# Editing a minibinder against a bacterial globin

Our target is a globin from Alphaproteobacteria, with this sequence: MTPDQIRLVQDSFREVVPIRAAAAALFYERLFAIDGNLRALFPVRDMTKQGAKLMASLGFVVHGLDRADTILPIVRELAKRHVGYGVEEHHYPIVGQALIETLAAGLGPAFTPAVREAWAAAYGLLASVMITAAREVQLAA

We start from this 74-residue minibinder: NNPPDVFNLSFFKEVYKFLKKLKKDLKEKLKNSKENGDLSEDERKWIKKIIELIDDMLEFVAELIKEEEEELKQ

The predicted pose of the binder on its target:
């Protein structure tokens, strides 16, 4: 990612925070619309608390994009826990699509092509780190 | 059946620690820029907006941590 792309992600995320509860709800709606089988990974039916945790975690990653070495160990541990709950590599593109659709709806005209490309790049980096960490767990087993 | 615990207490404590440090670093950057002028007006304005966001997130994450700690006591 370029410094300009990092700034675009951080600036646009600031606009999502006031609507974070609605954004999280829409994210899970989009996620399950893309692949309904993913609902089995979320046995709790009240997704409000899960959505709050998701938005806090996303904010952490977004504001760590320019400090990647600092957040990398934490992101890797997060990815390893996902394996224990049944998350697989093919799930990460589905999550990415749901995220982009959510941001498009939540940001409206502010979700310009440049902002969209910056978020796609940010998510691509995150997914790569998480998939790499997940593979380490699976190989050690 | 154990509930999913992808976002556990330890994780959010690390998130809180990271955000506190980031806020401190950004506030120092703003303070120093007033003395040496190394930041444009647009850059300072952007950093102030990020600090406001971090304050909101710190409050939000602190609530999550408190809820998780209360759940562990039960």

Nothing here is measured in a lab: every structure and every outcome is a computed prediction.

## Lys49Arg and Glu68Ser

We begin on the binder's second helix. Its Lys49 lies against the like-charged target Arg14, and its Glu68 forms salt bridges with target Lys49 and Lys53. Grafting Lys49Arg and Glu68Ser onto the starting design, our first template, greatly loosens its predicted grip.

The mutant has no reliable pose to inspect. Arginine keeps the charge repulsion while serine gives up an attraction, which may explain the loss. We keep the template.

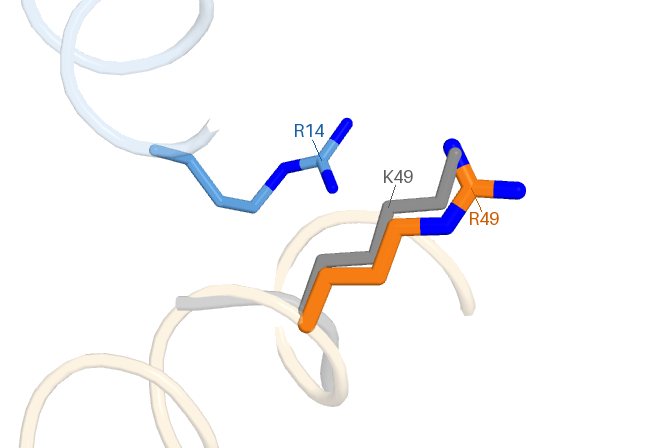
Lys49Arg near target Arg14, overlaid on the earlier pose, with the old side chain gray, the new one orange and target residues blue. Only one of the repeated predictions is pictured each time, with dashes for its possible hydrogen bonds; the text goes by what most predictions agree on, which may be fewer bonds.

## Phe12Leu and Lys49Gln

Phe12, on the binder's first helix, rests on target Lys53 and Ala56, and binder Lys49 still faces target Arg14. With Phe12Leu and Lys49Gln, the predicted affinity rises sharply.

Leu12 makes no lasting contact, Gln49 hydrogen-bonds to target Arg14, and binder Asn8 now meets target Arg81. Trading repulsion for a hydrogen bond is a plausible reason, though we cannot separate the edits. Both go into our new template.

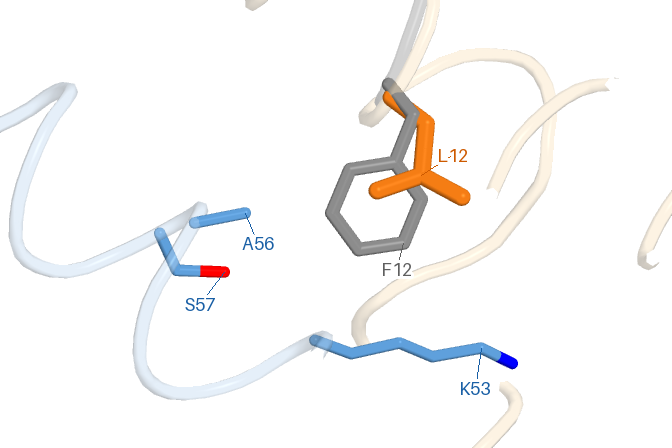
Phe12Leu beside target Lys53, Ala56 and Ser57.

## Met57Tyr

Midway along the second helix, binder Met57 covers target Gly59. Against the globin, the Met57Tyr form is predicted to perform worse than the template.

Yet tyrosine reaches target Phe13, Val17, Met55, Ala56 and Gly59, and hydrogen-bonds to the Met55 backbone. These contacts don't explain the loss; perhaps the rigid ring is awkward to accommodate. We leave it out.

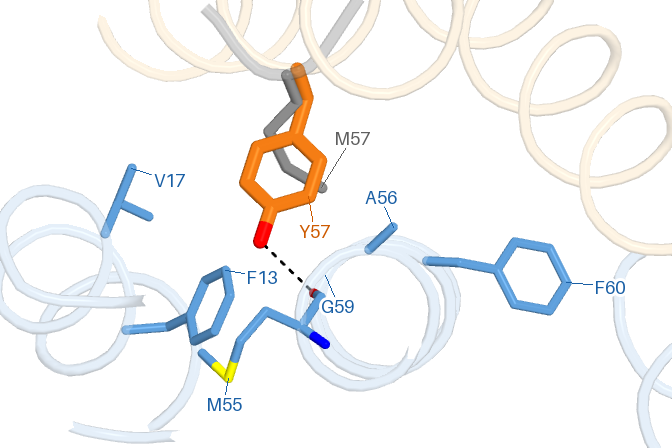
Met57Tyr among target Phe13, Val17, Met55, Ala56 and Gly59.

## Met57Asn and Val61Thr

Stay with binder Met57, over target Gly59, and add binder Val61, a turn along, which only grazes target Ala56. When it comes to Met57Asn and Val61Thr, predicted binding improves.

Asn57 hydrogen-bonds to the backbone of target Ala56 and touches Gly59 and His63, while Thr61 remains peripheral. Binder Leu19 and Ile54 also reach target His63 as binder Phe18 leaves it, and binder Asp56 pairs with target Arg20. A compact polar residue may let the helices settle more snugly. We carry both edits forward.

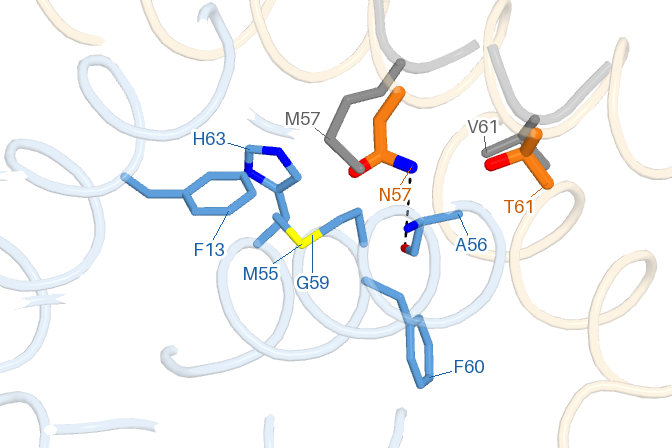
Met57Asn and Val61Thr with target Met55, Ala56, Gly59 and His63.

## Pro4Glu and Phe7Glu

Now we move to the binder's N-terminal loop. Pro4 leans on target Tyr85, and Phe7 nestles among target Gln50, Lys53, Leu54, Ser57 and Leu78. Grafting Pro4Glu and Phe7Glu onto the template loosens its modelled grip.

Glu4 keeps target Tyr85 and gains a salt bridge to target Arg45, but Glu7 leaves the pocket for target Arg81, and binder Asp5 and Val6 lose contacts. A charged group probably suits that leucine-lined pocket poorly. Neither edit stays.

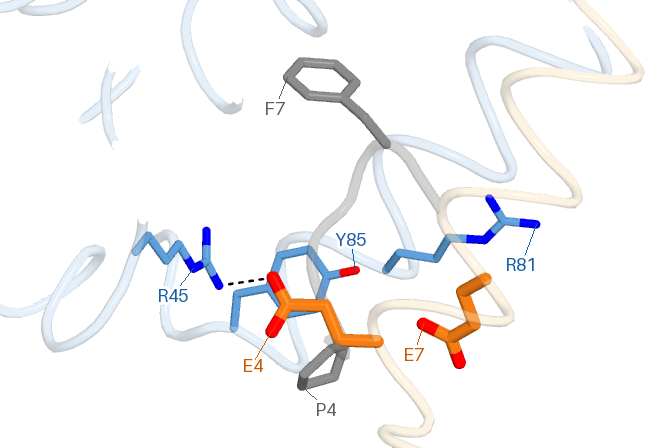
Pro4Glu and Phe7Glu with target Arg45, Arg81 and Tyr85, the old binder overlaid on the new pose.

## Val6Lys and Asp56Lys

In the same loop, Val6 sits against target Leu78, Arg81, His82 and Tyr85, with a backbone hydrogen bond to Arg81. Binder Asp56, on the second helix, pairs with target Arg20. With Val6Lys and Asp56Lys, the computed affinity falls steeply.

No dependable pose emerges. Each lysine would bring positive charge near a target arginine, so either could be responsible. The template stands.

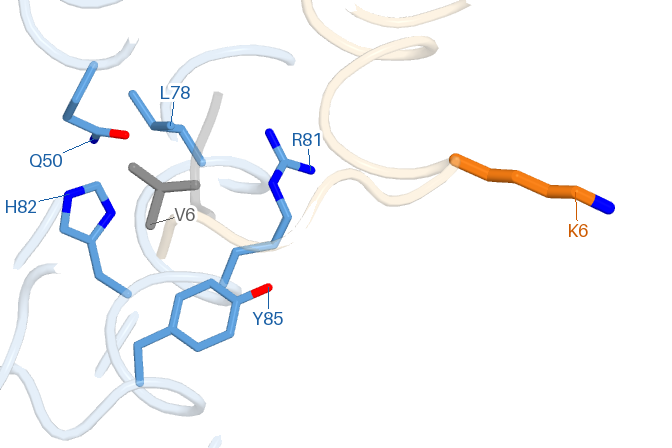
Val6Lys, overlaid on the earlier pose, with target Leu78, Arg81, His82 and Tyr85.

## Val6Glu and Leu12Ala

This mutant puts the opposite charge at binder Val6, between target Leu78 and Tyr85, and shortens binder Leu12, which just brushes target Lys53. Against the target, the Val6Glu and Leu12Ala form is expected to perform far worse than the template.

Again the pose is uncertain. Both charges at position 6 now accompany large losses, suggesting a need for a nonpolar side chain, although neither comes alone. We drop both edits.

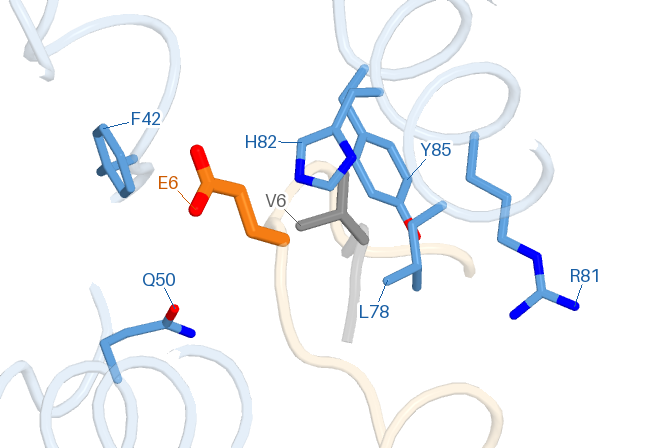
Val6Glu with target Phe42, Leu78, Arg81, His82 and Tyr85.

## Phe7Trp and Glu71Leu

Binder Phe7 fills its pocket by target Leu54 and Leu78, while Glu71, late in the second helix, makes a salt bridge with target Lys49. As for Phe7Trp and Glu71Leu, predicted binding suffers.

Trp7 moves out onto target Arg81, binder Asp5 and Val6 lose contacts, and Leu71 hardly reaches the lysine. Tryptophan may be too large for the pocket, but the missing salt bridge could matter too. We keep the template.

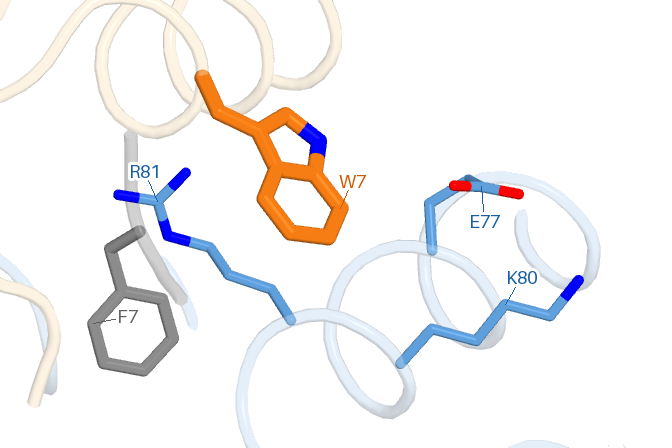
Phe7Trp with target Glu77, Lys80 and Arg81, the old binder overlaid on the new pose.

## Asp5Ile and Leu22Ser

Asp5, in the binder's loop, pairs with target Lys53, and Leu22, on its first helix, lies against target His63 and Arg67. Grafting on Asp5Ile and Leu22Ser weakens the predicted grip.

Ile5 merely skims target Arg81, and Ser22 scarcely meets target Arg67, which now has the like-charged binder Lys21 nearby. Giving up both charge pairing and packing is the likely cost, and we pass on this mutant.

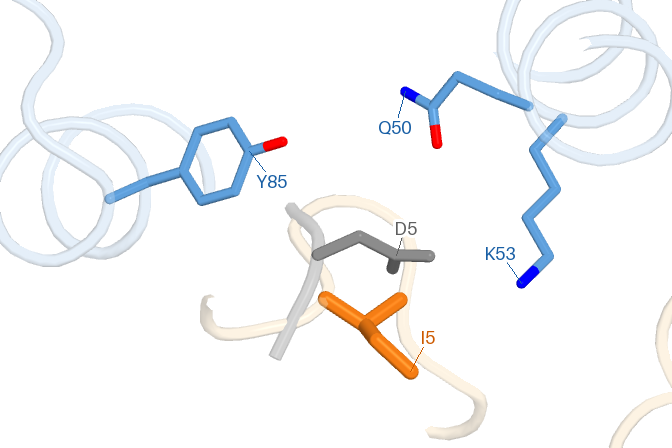
Asp5Ile with target Gln50, Lys53 and Tyr85.

## Phe60Leu

Back on the second helix, the binder's Phe60 contacts target Arg20, Ala52 and Ala56. With Phe60Leu, the predicted affinity rises.

Leucine keeps target Arg20 and Ala56 and exchanges Ala52 for Met55. A smaller, branched hydrophobic side chain seems to fit this surface better than a flat ring. Here a single edit earns the credit, and it joins the template.

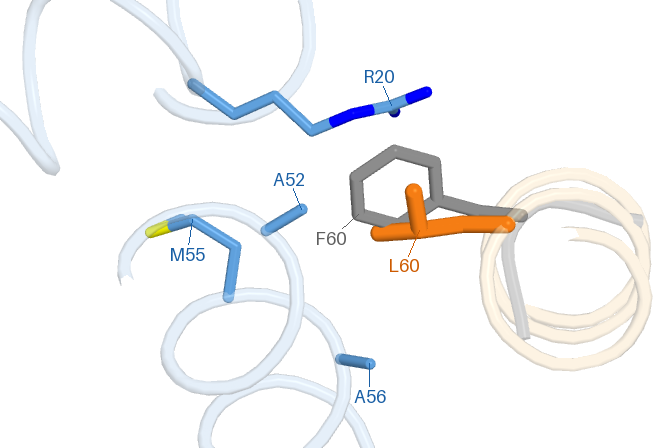
Phe60Leu with target Arg20, Ala52, Met55 and Ala56.

## Glu14Tyr and Glu68Met

Glu14, on the binder's first helix, touches target Ile74, and binder Glu68 bridges target Lys49 and Lys53. Against the globin, the Glu14Tyr and Glu68Met form is predicted to do far worse than the template.

We get no trustworthy pose. Methionine has the length to reach the lysines but no charge to pair with them, a likely weakness, though the tyrosine may contribute. Both edits are set aside.

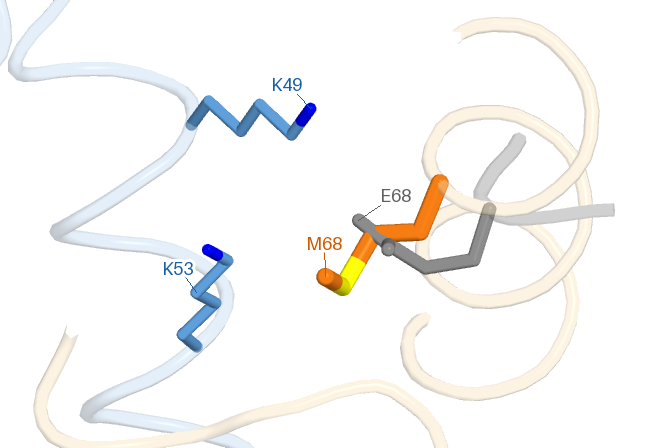
Glu68Met with target Lys49 and Lys53.

## Leu64Glu and Glu68Lys

Binder Leu64 rests on target Ala52 and Lys53, one turn from binder Glu68 and its salt bridges. In the case of Leu64Glu and Glu68Lys, modelled binding suffers badly.

The binder cannot be placed with confidence. Presumably its Lys68 repels the target's lysines, while Glu64 puts a charge where hydrophobic packing used to be. The template is unchanged.

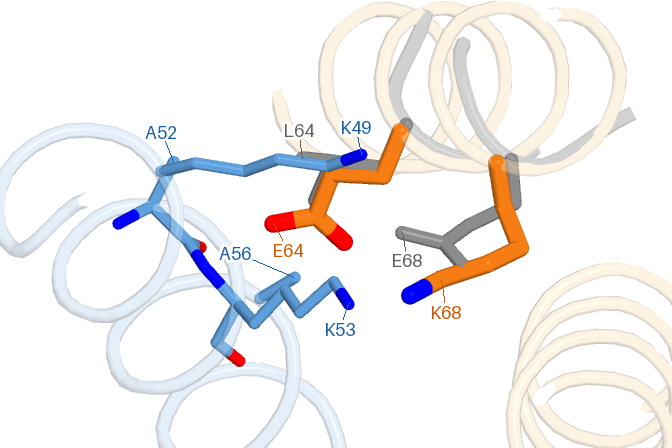
Leu64Glu and Glu68Lys, overlaid on the earlier pose, with target Lys49, Ala52, Lys53 and Ala56.

## Leu53Tyr and Asp56Glu

Earlier in that helix, Leu53 fits against target Arg14, Val17 and His63, and binder Asp56 pairs with target Arg20. Grafting Leu53Tyr and Asp56Glu onto the template greatly loosens its computed grip.

Glu56 preserves the salt bridge. Tyr53 leaves target Arg14 and reaches Phe13 and Gly59, while binder Leu19 and Ile54 lose target His63 and binder Trp46 loses target Gln10. The added bulk may wedge the surfaces apart. We take neither edit.

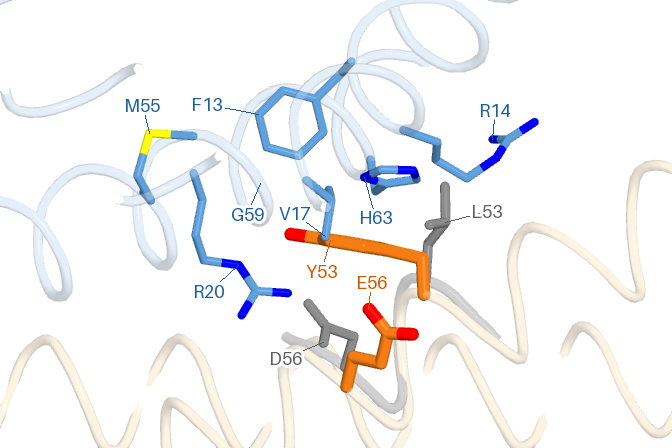
Leu53Tyr and Asp56Glu with target Phe13, Arg14, Val17, Arg20, Gly59 and His63.

## Leu19Arg and Ile50Val

Leu19, on the binder's first helix, contacts target His63, while Ile50, on the second, lightly brushes target Gln10 and His63. With Leu19Arg and Ile50Val, the expected affinity falls a long way.

Arg19 hydrogen-bonds to the backbone of target Gly59, and Val50 has no stable partner. Meanwhile binder Phe11 loses target Phe60, binder Asp56 its salt bridge and binder Asn57 its hydrogen bond. Fitting in a long, charged side chain may disturb the centre of the interface. We stay with the template.

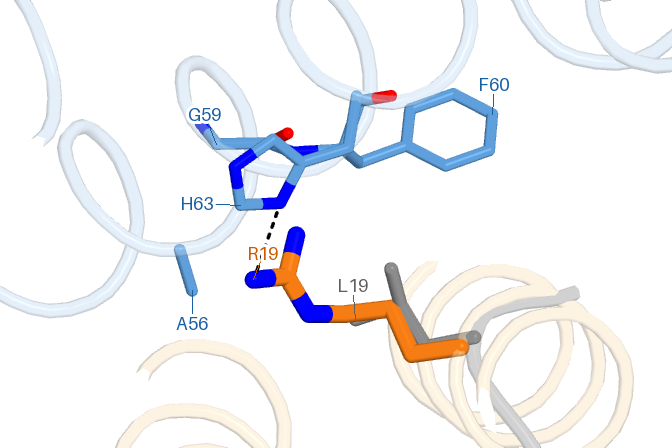
Leu19Arg with target Ala56, Gly59, Phe60 and His63.

## Glu14Asn and Asp25Glu

Along the binder's first helix, Glu14 meets target Ile74 and Asp25 pairs with target Arg67. Against the target, the Glu14Asn and Asp25Glu form is predicted to perform on a par with the template.

Both interactions survive. Position 14 apparently needs no charge, and position 25 tolerates a longer acid. With no clear gain, the template remains.

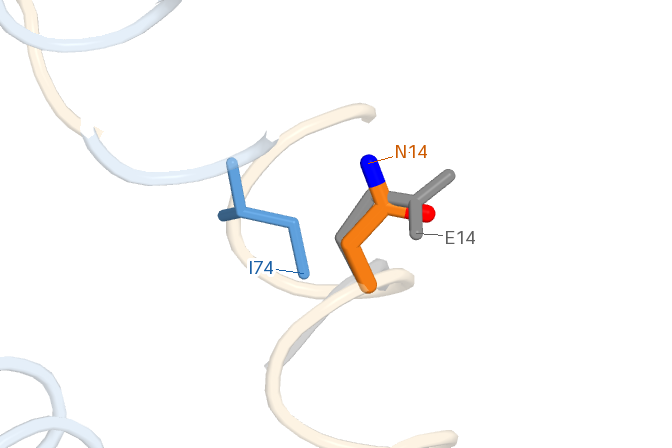
Glu14Asn beside target Ile74.

## Pro4Val

We return to binder Pro4, in the loop against target Tyr85. As for Pro4Val, predicted binding is essentially unaffected.

Valine only grazes that tyrosine, while binder Asp5 gains packing against target Lys53 and binder Phe7 a backbone hydrogen bond to it. These shifts may cancel, or the proline may simply matter little. We retain it.

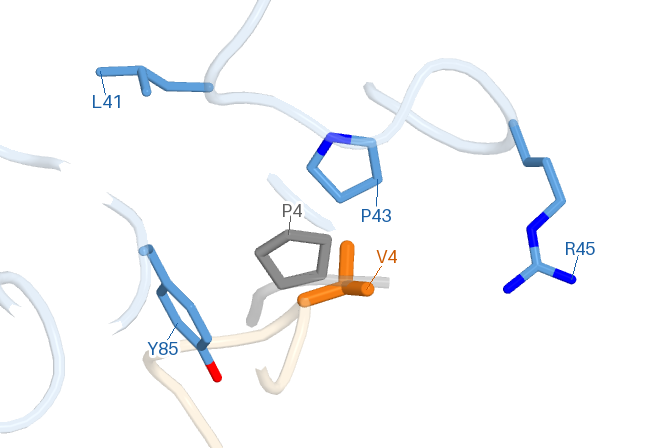
Pro4Val with target Leu41, Pro43, Arg45 and Tyr85.

## Phe7Asp and Leu60Lys

Binder Phe7 sits among target Lys53, Leu54, Ser57 and Leu78, and binder Leu60 covers target Arg20, Met55 and Ala56. Grafting on Phe7Asp and Leu60Lys severely loosens the predicted grip.

The binder adopts a different pose, with Asp7 lacking a steady partner and Lys60 just reaching target Pro109. Charging these hydrophobic positions probably removes what holds the original arrangement together. We discard the mutant.

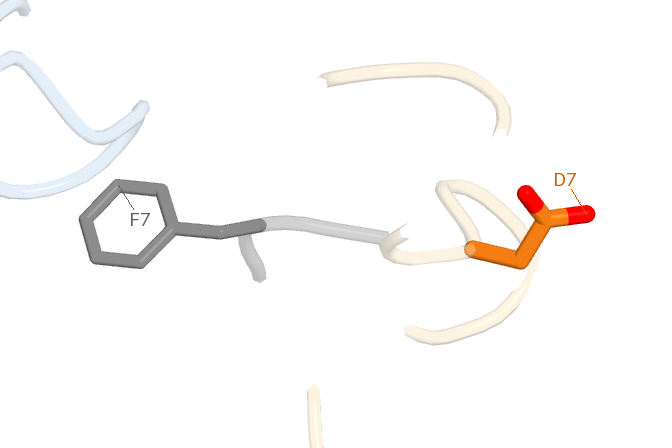
Phe7Asp, the old binder overlaid on the new pose, with no target residue near enough to draw.

## Val6Tyr and Asn57Trp

Binder Val6 lies against target Leu78, Arg81, His82 and Tyr85. Binder Asn57 touches target Gly59 and hydrogen-bonds to the Ala56 backbone. With Val6Tyr and Asn57Trp, the modelled affinity falls sharply.

Tyr6 shifts toward target Leu41 and Phe42. Trp57 spreads over target Phe13, Val17 and Arg20 and hydrogen-bonds to the backbones of Met55 and Ala56. But binder Asp56 and Leu60 lose target Arg20, and binder Leu19 loses target His63. The large rings seem to gain contacts at their neighbours' expense, and neither is kept.

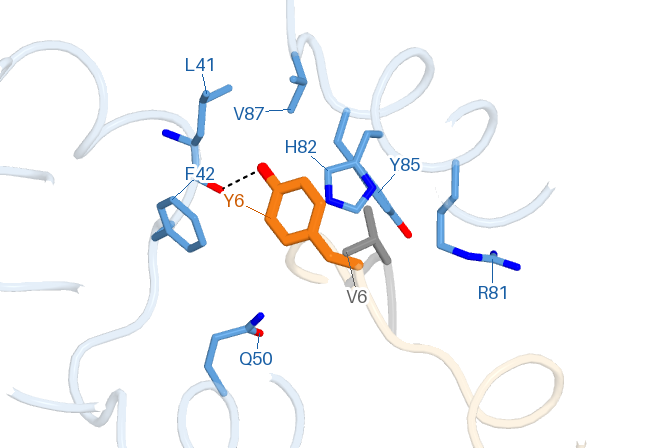
Val6Tyr with target Leu41, Phe42, Arg81, His82 and Tyr85.

## Phe12Leu, Lys49Gln, Met57Asn, Phe60Leu and Val61Thr together

Our best design carries these edits, has a confidently modelled interface, and is predicted to bind far better than the start. Here is its sequence: NNPPDVFNLSFLKEVYKFLKKLKKDLKEKLKNSKENGDLSEDERKWIKQIIELIDDNLELTAELIKEEEEELKQ

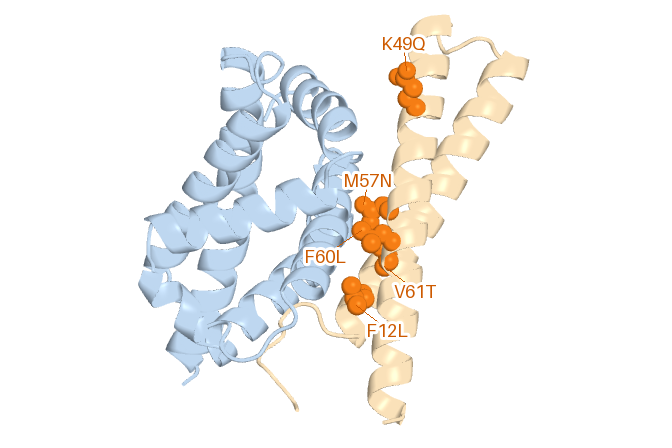
The whole final complex, target pale blue and binder pale orange, with side chains that differ from the start as orange spheres.

So what does this globin want? In the binder's loop, the predictions favor a compact nonpolar residue at 6 and phenylalanine at 7, both against target Leu78. Along the first helix, the best model keeps a hydrophobic face of Phe11, Val15, Phe18, Leu19 and Leu22 over the patch around target Phe60, His63 and Ile74, although binder positions 11, 15 and 18 are never varied.

On the second helix, they favor leucines at 53, 60 and 64 and a small hydrogen-bonding residue at 57. Around that core, binder acids at 5, 25, 56, 68 and 71 answer the target's lysines and arginines, and neutral Gln49 faces target Arg14. Every mutant lacking binder Glu68 fares far worse, though each also carries another edit.

Much of this rests on paired edits, but the predictions argue against positive charge facing the target's basic residues, any charge at binder positions 6 and 7, and bigger rings at 6, 7, 53 or 57. They favor side chains that fit while leaving their neighbours' interactions intact.